Q: The target is the bacterial ribonuclease VapC: MKYVLDTNACIRILKGDAPSMLRKIVCVSTDNVIIPAIVRFELYYGAYKRSRSAETLNKLNDFLETFEHADMDSRVGEIAGKLRADLERKGQPVGPYDLLIGATAISLGCILITHNKREFSRIDNLVVEDWEE

The starting nanobody, numbered sequentially along its chain, is: QVQLVESGGGLVQAGGSLRLSCAASGYNVSLANAGWYRQAPGKERELVAGIHFGLDLTYYADSVKGRFTISRDNAKNTVYLQMNSLKPEDTAVYYCAAILRRASNERYWGQGTQVTVSS

This is the structural model for those sequences.
Amino acid sequence: MKYVLDTNACIRILKGDAPSMLRKIVCVSTDNVIIPAIVRFELYYGAYKRSRSAETLNKLNDFLETFEHADMDSRVGEIAGKLRADLERKGQPVGPYDLLIGATAISLGCILITHNKREFSRIDNLVVEDWEE
Amino acid sequence: QVQLVESGGGLVQAGGSLRLSCAASGYNVSLANAGWYRQAPGKERELVAGIHFGLDLTYYADSVKGRFTISRDNAKNTVYLQMNSLKPEDTAVYYCAAILRRASNERYWGQGTQVTVSS
């Protein structure tokens, strides 16, 4: 079974201050945990915004190198486009970055790890787990 | 095939200490993570301590935090659980479990070692 992490899940693992997250992550191989390109973007934005120090960037790079990665491709684009149209028709829009993260998880057949079940549960065919509960 | 073998269990008085060992064997064995679980009679198996080698992170259950320490020796492919200030409530069969790098999330289990803490 493979997993996709959202941005906040990555931050909680990096901080190491969420016991239930730690309990879950120490029980899986990171060979089966995938970080989407959109999540990498948000993590790098946060690092450059806060400090830009070589130490901070090296820690982030070391963290990211531990996991598998997924680029956004045309299949993710088609899935996300359909999901956005469907959600707008229902009057239940989802933020554009979260939509792309969810579409990546669907495209790969992965479980999305997120603490934001409220937003992601609006997306059909997306399996979510909250490792901070 | 990978085998996990626990050792170091036994009978100890309350307040005492034990060190459990879990040796992993097999050709080219590389662990991604390991954990110690325990199961008392009639109870469900519970994770008491875990260590992720790639992330260099540890986890401890609240019931053992501050008393138990998980560690590893990469040269021997061995994981340890140092158990201090033992209580009768710590009495259980202790199991080592691990997941291999570059494989599925399939967890491998040892056969268990009995720890009995007398009051």
């Amino acid at each position: 079974m493979k997993y996709v992490l959202d941005t906040n899940a990555c931050i909680r693992i990096l901080k190491g201050d969420a016991p239930s997250m730690l309990r879950k992550i120490v029980c899986v191989s990171t060979d089966n945990v995938i970080i989407p390109a959109i999540v990498r973007f948000e993590l790098y934005y946060g690092a450059y915004k806060r400090s830009r120090s070589a130490e901070t960037l090296n820690k982030l790079n070391d963290f990211l190198e531990t996991f598998e990665h997924a680029d956004m491709d045309s299949r993710v684009g088609e899935i996300a486009g359909k999901l956005r149209a469907d959600l707008e028709r229902k009057g239940q829009p989802v933020g554009p970055y979260d939509l792309l993260i969810g579409a990546t998880a669907i495209s790969l057949g992965c479980i999305l790890i997120t603490h934001n079940k409220r937003e992601f549960s609006r997306i059909d065919n997306l399996v979510v787990e909250d490792w901070e509960e | 095939q990978v085998q996990l073998v626990e050792s170091g269990g036994g009978l100890v008085q309350a307040g005492g200490s034990l060190r459990l060992s879990c040796a992993a064997s097999g050709y080219n064995v590389s662990l991604a993570n390991a954990g110690w679980y325990r199961q008392a009679p009639g109870k469900e198996r519970e994770l008491v301590a875990g260590i992720h080698f790639g992330l260099d992170l540890t986890y401890y259950a609240d019931s053992v935090k501050g008393r138990f320490t998980i560690s590893r020796d990469n040269a021997k492919n061995t994981v340890y659980l140092q158990m201090n200030s033992l209580k009768p409530e710590d009495t259980a069969v202790y199991y080592c479990a691990a997941i291999l790098r570059r494989a599925s999330n399939e967890r491998y289990w040892g056969q268990g070692t009995q720890v009995t803490v007398s009051s």

A: None of these binders has been made or tested, so all structures and outcomes are computed predictions.

Q: How would H52N change the interaction with the target?

A: It is predicted to strengthen it greatly, and this variant becomes the template. In the binder's CDR2, His52 lies against the target's Val26 and Thr30 and hydrogen-bonds to the backbone of Val28. Asn52 gives up Thr30, keeps the rest and adds a hydrogen bond to the backbone of Ile25. A compact amide probably suits this exposed stretch of backbone better than a ring.

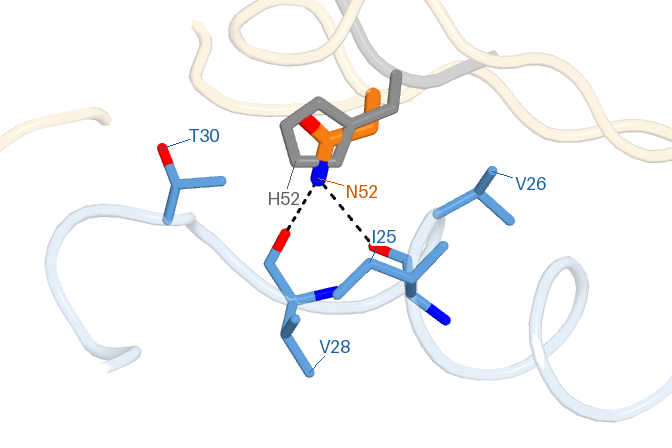
H52N beside Ile25, Val26, Val28 and Thr30, with the old side chain gray, the new one orange and target residues blue. Only one of the repeated predictions is pictured each time, with dashes for its possible hydrogen bonds; some don't hold up in repeat predictions, and the text doesn't count them.

Q: Is the F53I variant going to bind the target worse?

A: Yes, much worse in the prediction. Neither phenylalanine nor isoleucine at this CDR2 position has a steady target contact, so direct contacts don't explain it. Elsewhere, the binder's Ala32, Asn33 and Leu55 each lose a partner while other residues gain one, suggesting that the ring may help shape the loops.

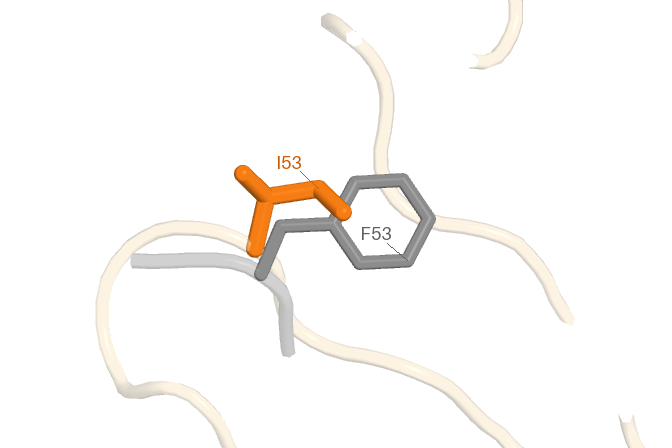
F53I, with no target residue near enough to draw.

Q: How does G50I stack up against the template on binding?

A: Roughly level in predicted binding, so Gly50 stays. This CDR2 glycine only grazes the target's Val26, whereas isoleucine rests against both Val26 and Cys27. However, the binder's Leu55 loses the target's Phe63 and Thr66, so the gains may be offset.

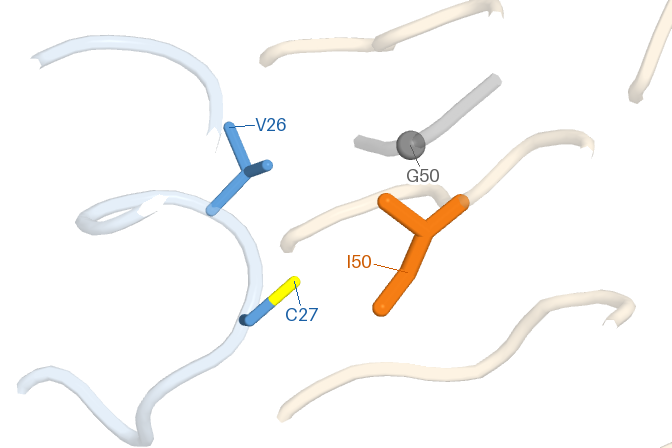
G50I beside the target's Val26 and Cys27.

Q: Would you keep the L57Y variant or drop it?

A: Drop it; predicted binding suffers badly. Leu57 in CDR2 lightly brushes the target's Ile13, Leu22, Ile25 and Val26. Tyrosine settles against Ile13 and Leu22 and hydrogen-bonds to the Ile13 backbone. Meanwhile, the binder's Tyr59 loses Leu22 and its Leu55 loses Phe63, so the larger ring may gain its contacts at its neighbors' expense.

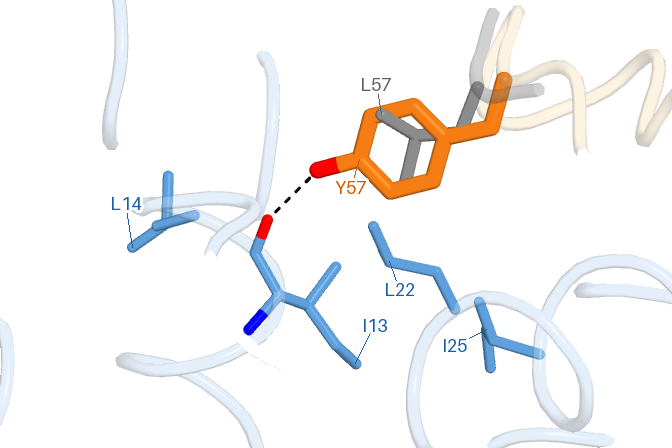
L57Y beside the target's Ile13, Leu14, Leu22 and Ile25.

Q: Does Y59S weaken or strengthen binding to the target?

A: It is expected to weaken it sharply. Tyr59 in CDR2 covers Leu22, Arg23 and Val26 on a target helix. Serine still meets Arg23 and Val26 but loses Leu22, and probably cannot replace the ring's broad surface.

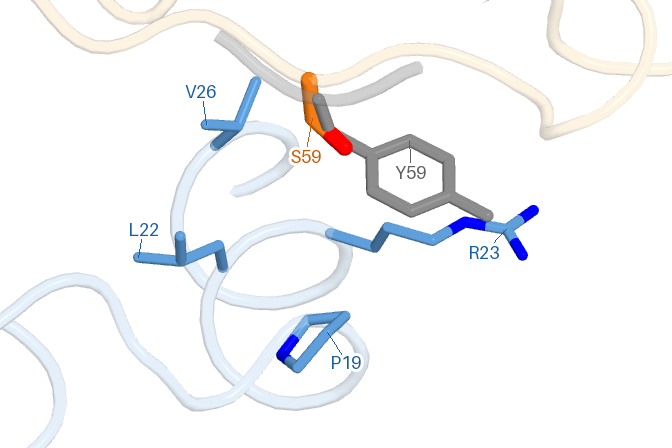
Y59S beside the target's Pro19, Leu22, Arg23 and Val26.

Q: What would N33T do to the interaction?

A: It would strengthen it in the model, and the template now carries H52N+N33T. Asn33 in CDR1 touches the target's Val26 and Cys27 and hydrogen-bonds to the Val28 backbone. Threonine gives up that bond and nestles against Val26 and Val28, where its methyl group plausibly suits the two valines. In the binder's CDR3, Ile99 picks up Cys27 and Asn105 bonds to the Ser29 backbone, though Arg107 loses its bond to Cys27.

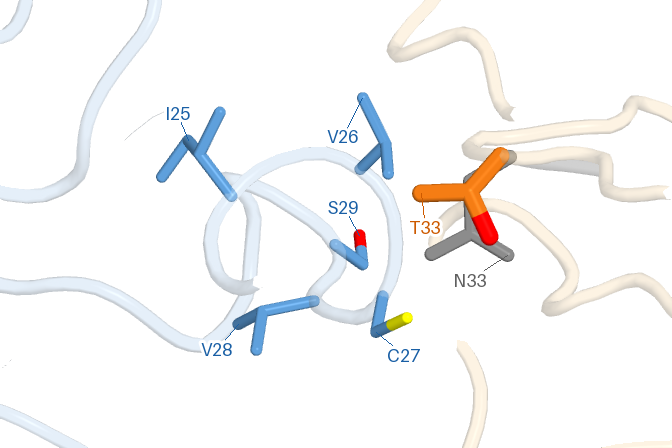
N33T beside the target's Ile25, Val26, Cys27, Val28 and Ser29.

Q: Will the N52I variant bind worse?

A: Yes, far worse by prediction. Asn52 hydrogen-bonds to the target backbone at Ile25 and Val28 and touches Val26, while isoleucine merely leans on Ile25. A hydrocarbon side chain cannot make those bonds, which supports the idea that this position needs a well-placed polar group.

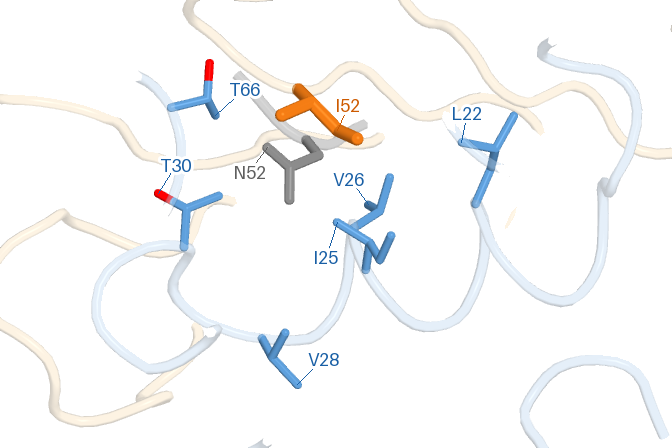
N52I beside the target's Leu22, Ile25, Val26, Val28, Thr30 and Thr66.

Q: How does R102K compare with the template?

A: About level in computed binding, so the template is unchanged. Arg102 in CDR3 uses its backbone to hydrogen-bond to the target's Asp31. Lysine keeps the positive charge but only skims Asp31, suggesting that the bond contributes little.

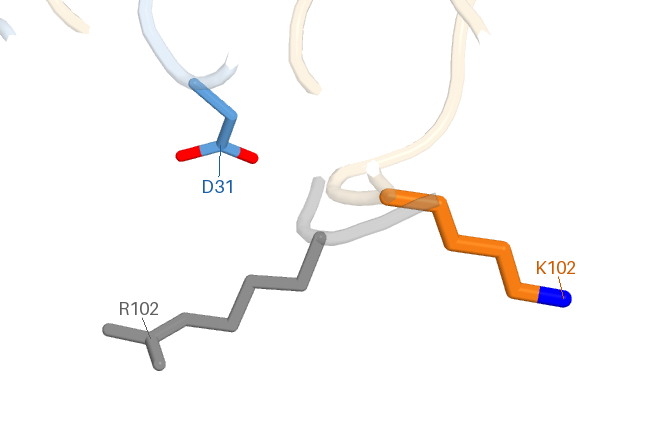
R102K beside the target's Asp31.

Q: Would you keep or drop R101K?

A: Either way; predicted binding hardly shifts, and Arg101 stays. This CDR3 arginine lies against the target's Asp31 and forms a salt bridge with it. Lysine makes only glancing contact with Ser29 and Asp31, so the bridge looks dispensable.

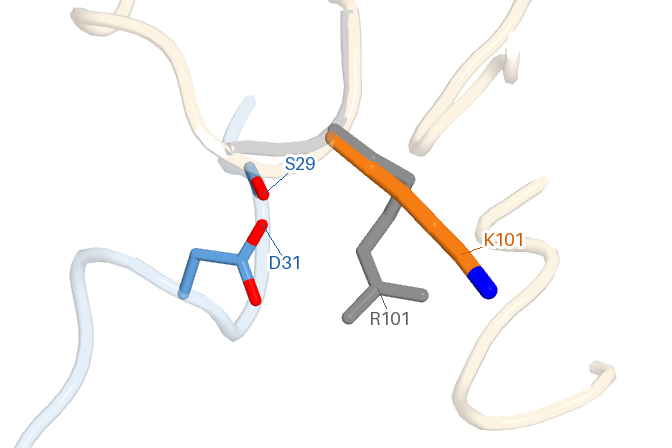
R101K beside the target's Ser29 and Asp31.

Q: Does Y59I weaken or strengthen binding?

A: It weakens modelled binding considerably. Isoleucine meets the same target residues as tyrosine, Leu22, Arg23 and Val26, although the binder's Thr33, Leu55 and Ile99 each lose a contact. Being hydrophobic seems insufficient here; a flat ring may fit the helix better than a branched chain.

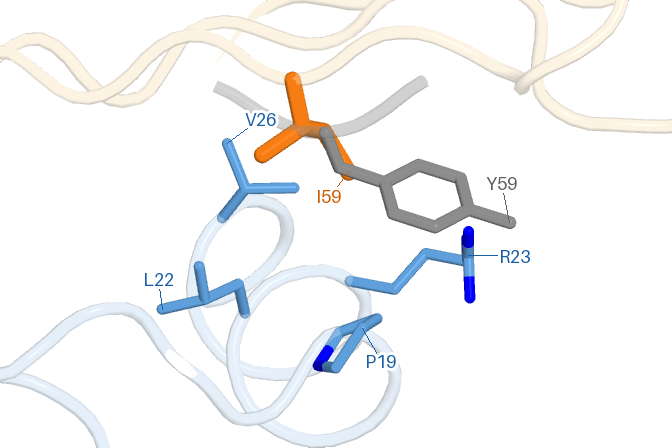
Y59I beside the target's Pro19, Leu22, Arg23 and Val26.

Q: How would S104A change the interaction?

A: It likely wouldn't change predicted binding, and the template keeps serine. Ser104 in CDR3 just brushes the target's Asn32, and alanine brushes Met1 and Asn32. The hydroxyl has no evident job at the interface.

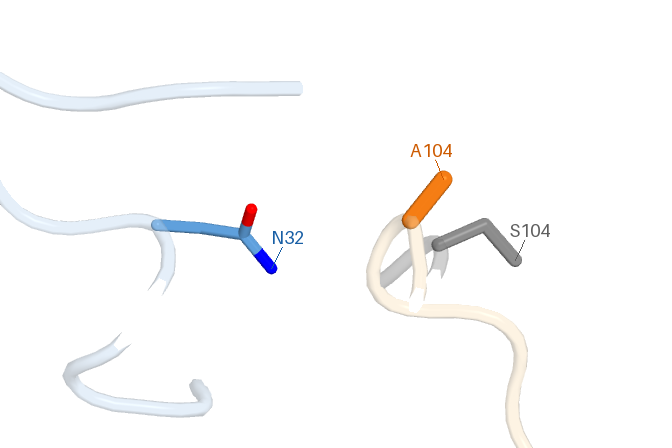
S104A beside the target's Asn32.

Q: Is L55F going to bind the target worse?

A: Yes, the prediction is much worse. Leu55 in CDR2 sits in a largely hydrophobic pocket formed by the target's Ile25, Thr30, Phe63, Thr66 and Phe67. Phenylalanine keeps Phe63 and Thr66 but trades the others for the target's Leu14, Lys59 and Asp62. The ring appears too large for leucine's place and ends up partly against charged residues.

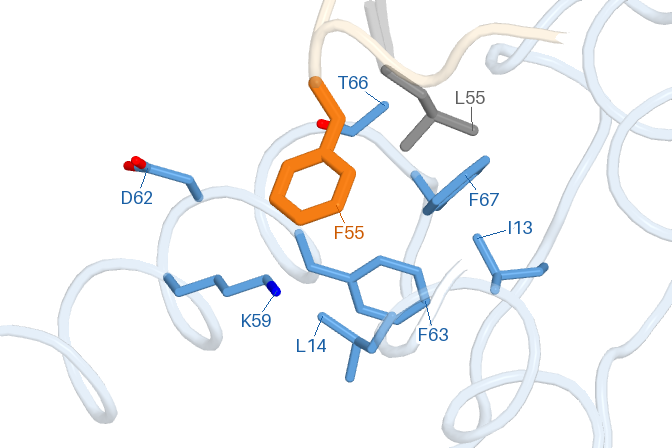
L55F beside the target's Ile13, Leu14, Lys59, Asp62, Phe63, Thr66 and Phe67.

Q: How does L100V stack up against the template?

A: Roughly level in the prediction, so it is not carried forward. Leu100 in CDR3 grazes the target's Ser29, and the shorter valine has no lasting contact. The target's Cys27 swaps the binder's Ile99 for a backbone hydrogen bond with Arg107, with no apparent net effect.

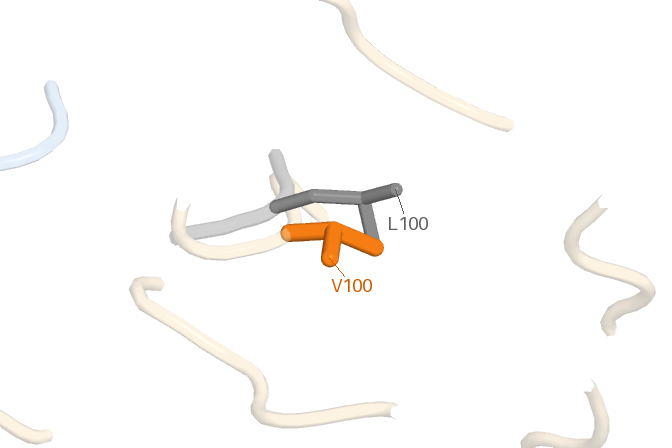
L100V, with no target residue near enough to draw.

Q: Would you keep the R101S variant or drop it?

A: Either way; expected binding holds steady, and the template retains arginine. Serine removes both the positive charge and the salt bridge to the target's Asp31, which it scarcely reaches. Together with the lysine result, this suggests that the ion pair adds little, perhaps because water competes for it.

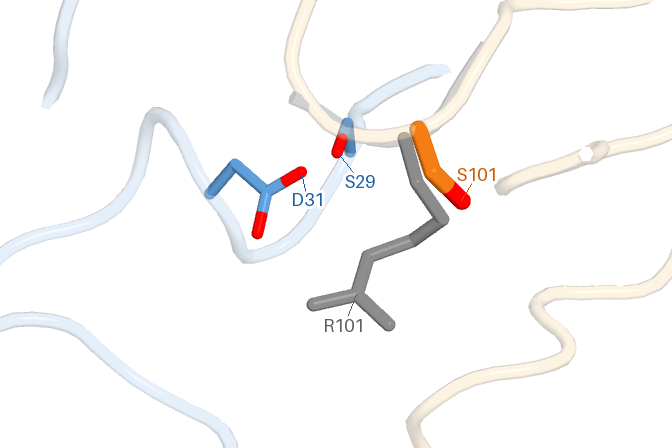
R101S beside the target's Ser29 and Asp31.

Q: Does Y59P weaken or strengthen binding?

A: It weakens predicted binding severely. Tyrosine covers the target's Leu22, Arg23 and Val26, but with proline the binder has no reliable modelled position, so new contacts cannot be described. Proline removes the aromatic ring and may also distort the binder's backbone.

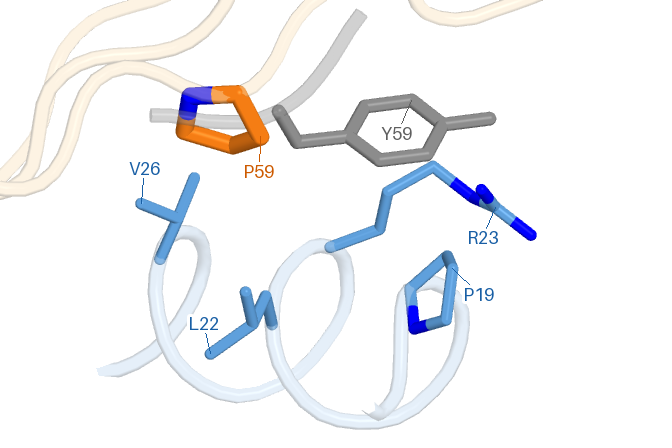
Y59P with the target's Pro19, Leu22, Arg23 and Val26.

Q: How would Y59E change the interaction with the target?

A: It would weaken it greatly, according to the model. Glutamate reaches the same Leu22, Arg23 and Val26 as tyrosine, but forms no salt bridge with Arg23 and brings a charge close to two hydrophobic side chains. Serine, isoleucine, proline and glutamate all lack the aromatic ring, which is the likeliest shared reason for their losses.

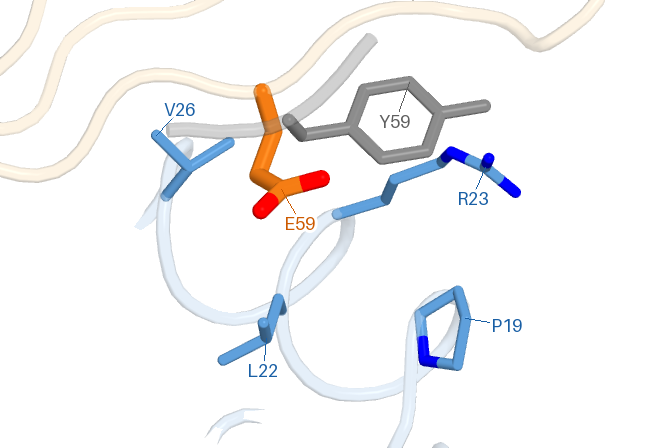
Y59E beside the target's Pro19, Leu22, Arg23 and Val26.

Q: Which design comes out best overall?

A: H52N+N33T, which has a confidently modelled interface and is predicted to bind far better than the starting nanobody. Its sequence is: QVQLVESGGGLVQAGGSLRLSCAASGYNVSLATAGWYRQAPGKERELVAGINFGLDLTYYADSVKGRFTISRDNAKNTVYLQMNSLKPEDTAVYYCAAILRRASNERYWGQGTQVTVSS

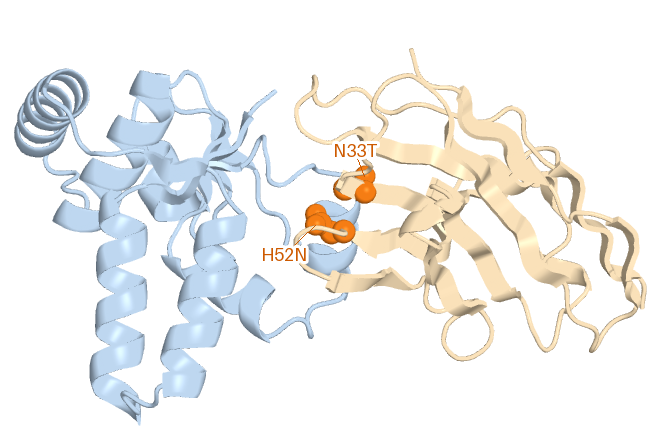
The whole final complex, with the target pale blue, the binder pale orange and the side chains changed by H52N+N33T as orange spheres.

Q: What does this target want from a binder?

A: The predictions favor a close fit around the target's stretch from Leu22 to Thr30, carried mainly by CDR2. Binder position 52 does best with a compact amide that hydrogen-bonds to the Ile25 and Val28 backbone. Position 55 suits leucine, in the pocket by Phe63 and Phe67, and position 59 suits tyrosine, across Leu22, Arg23 and Val26. In CDR1, threonine at 33 is preferred to asparagine beside Val26 and Val28. Phe53 is worth retaining even without a steady target contact.

The predictions disfavor aromatic bulk at 55 or 57, isoleucine at 52 or 53, and every non-aromatic replacement tried at 59. Filling the space at 50 with isoleucine brings no net gain. Binder positions 100, 101, 102 and 104 tolerate the mutations tried, so the contacts that most deserve protection appear to be the backbone hydrogen bonds from Asn52 and the snug hydrophobic packing around them.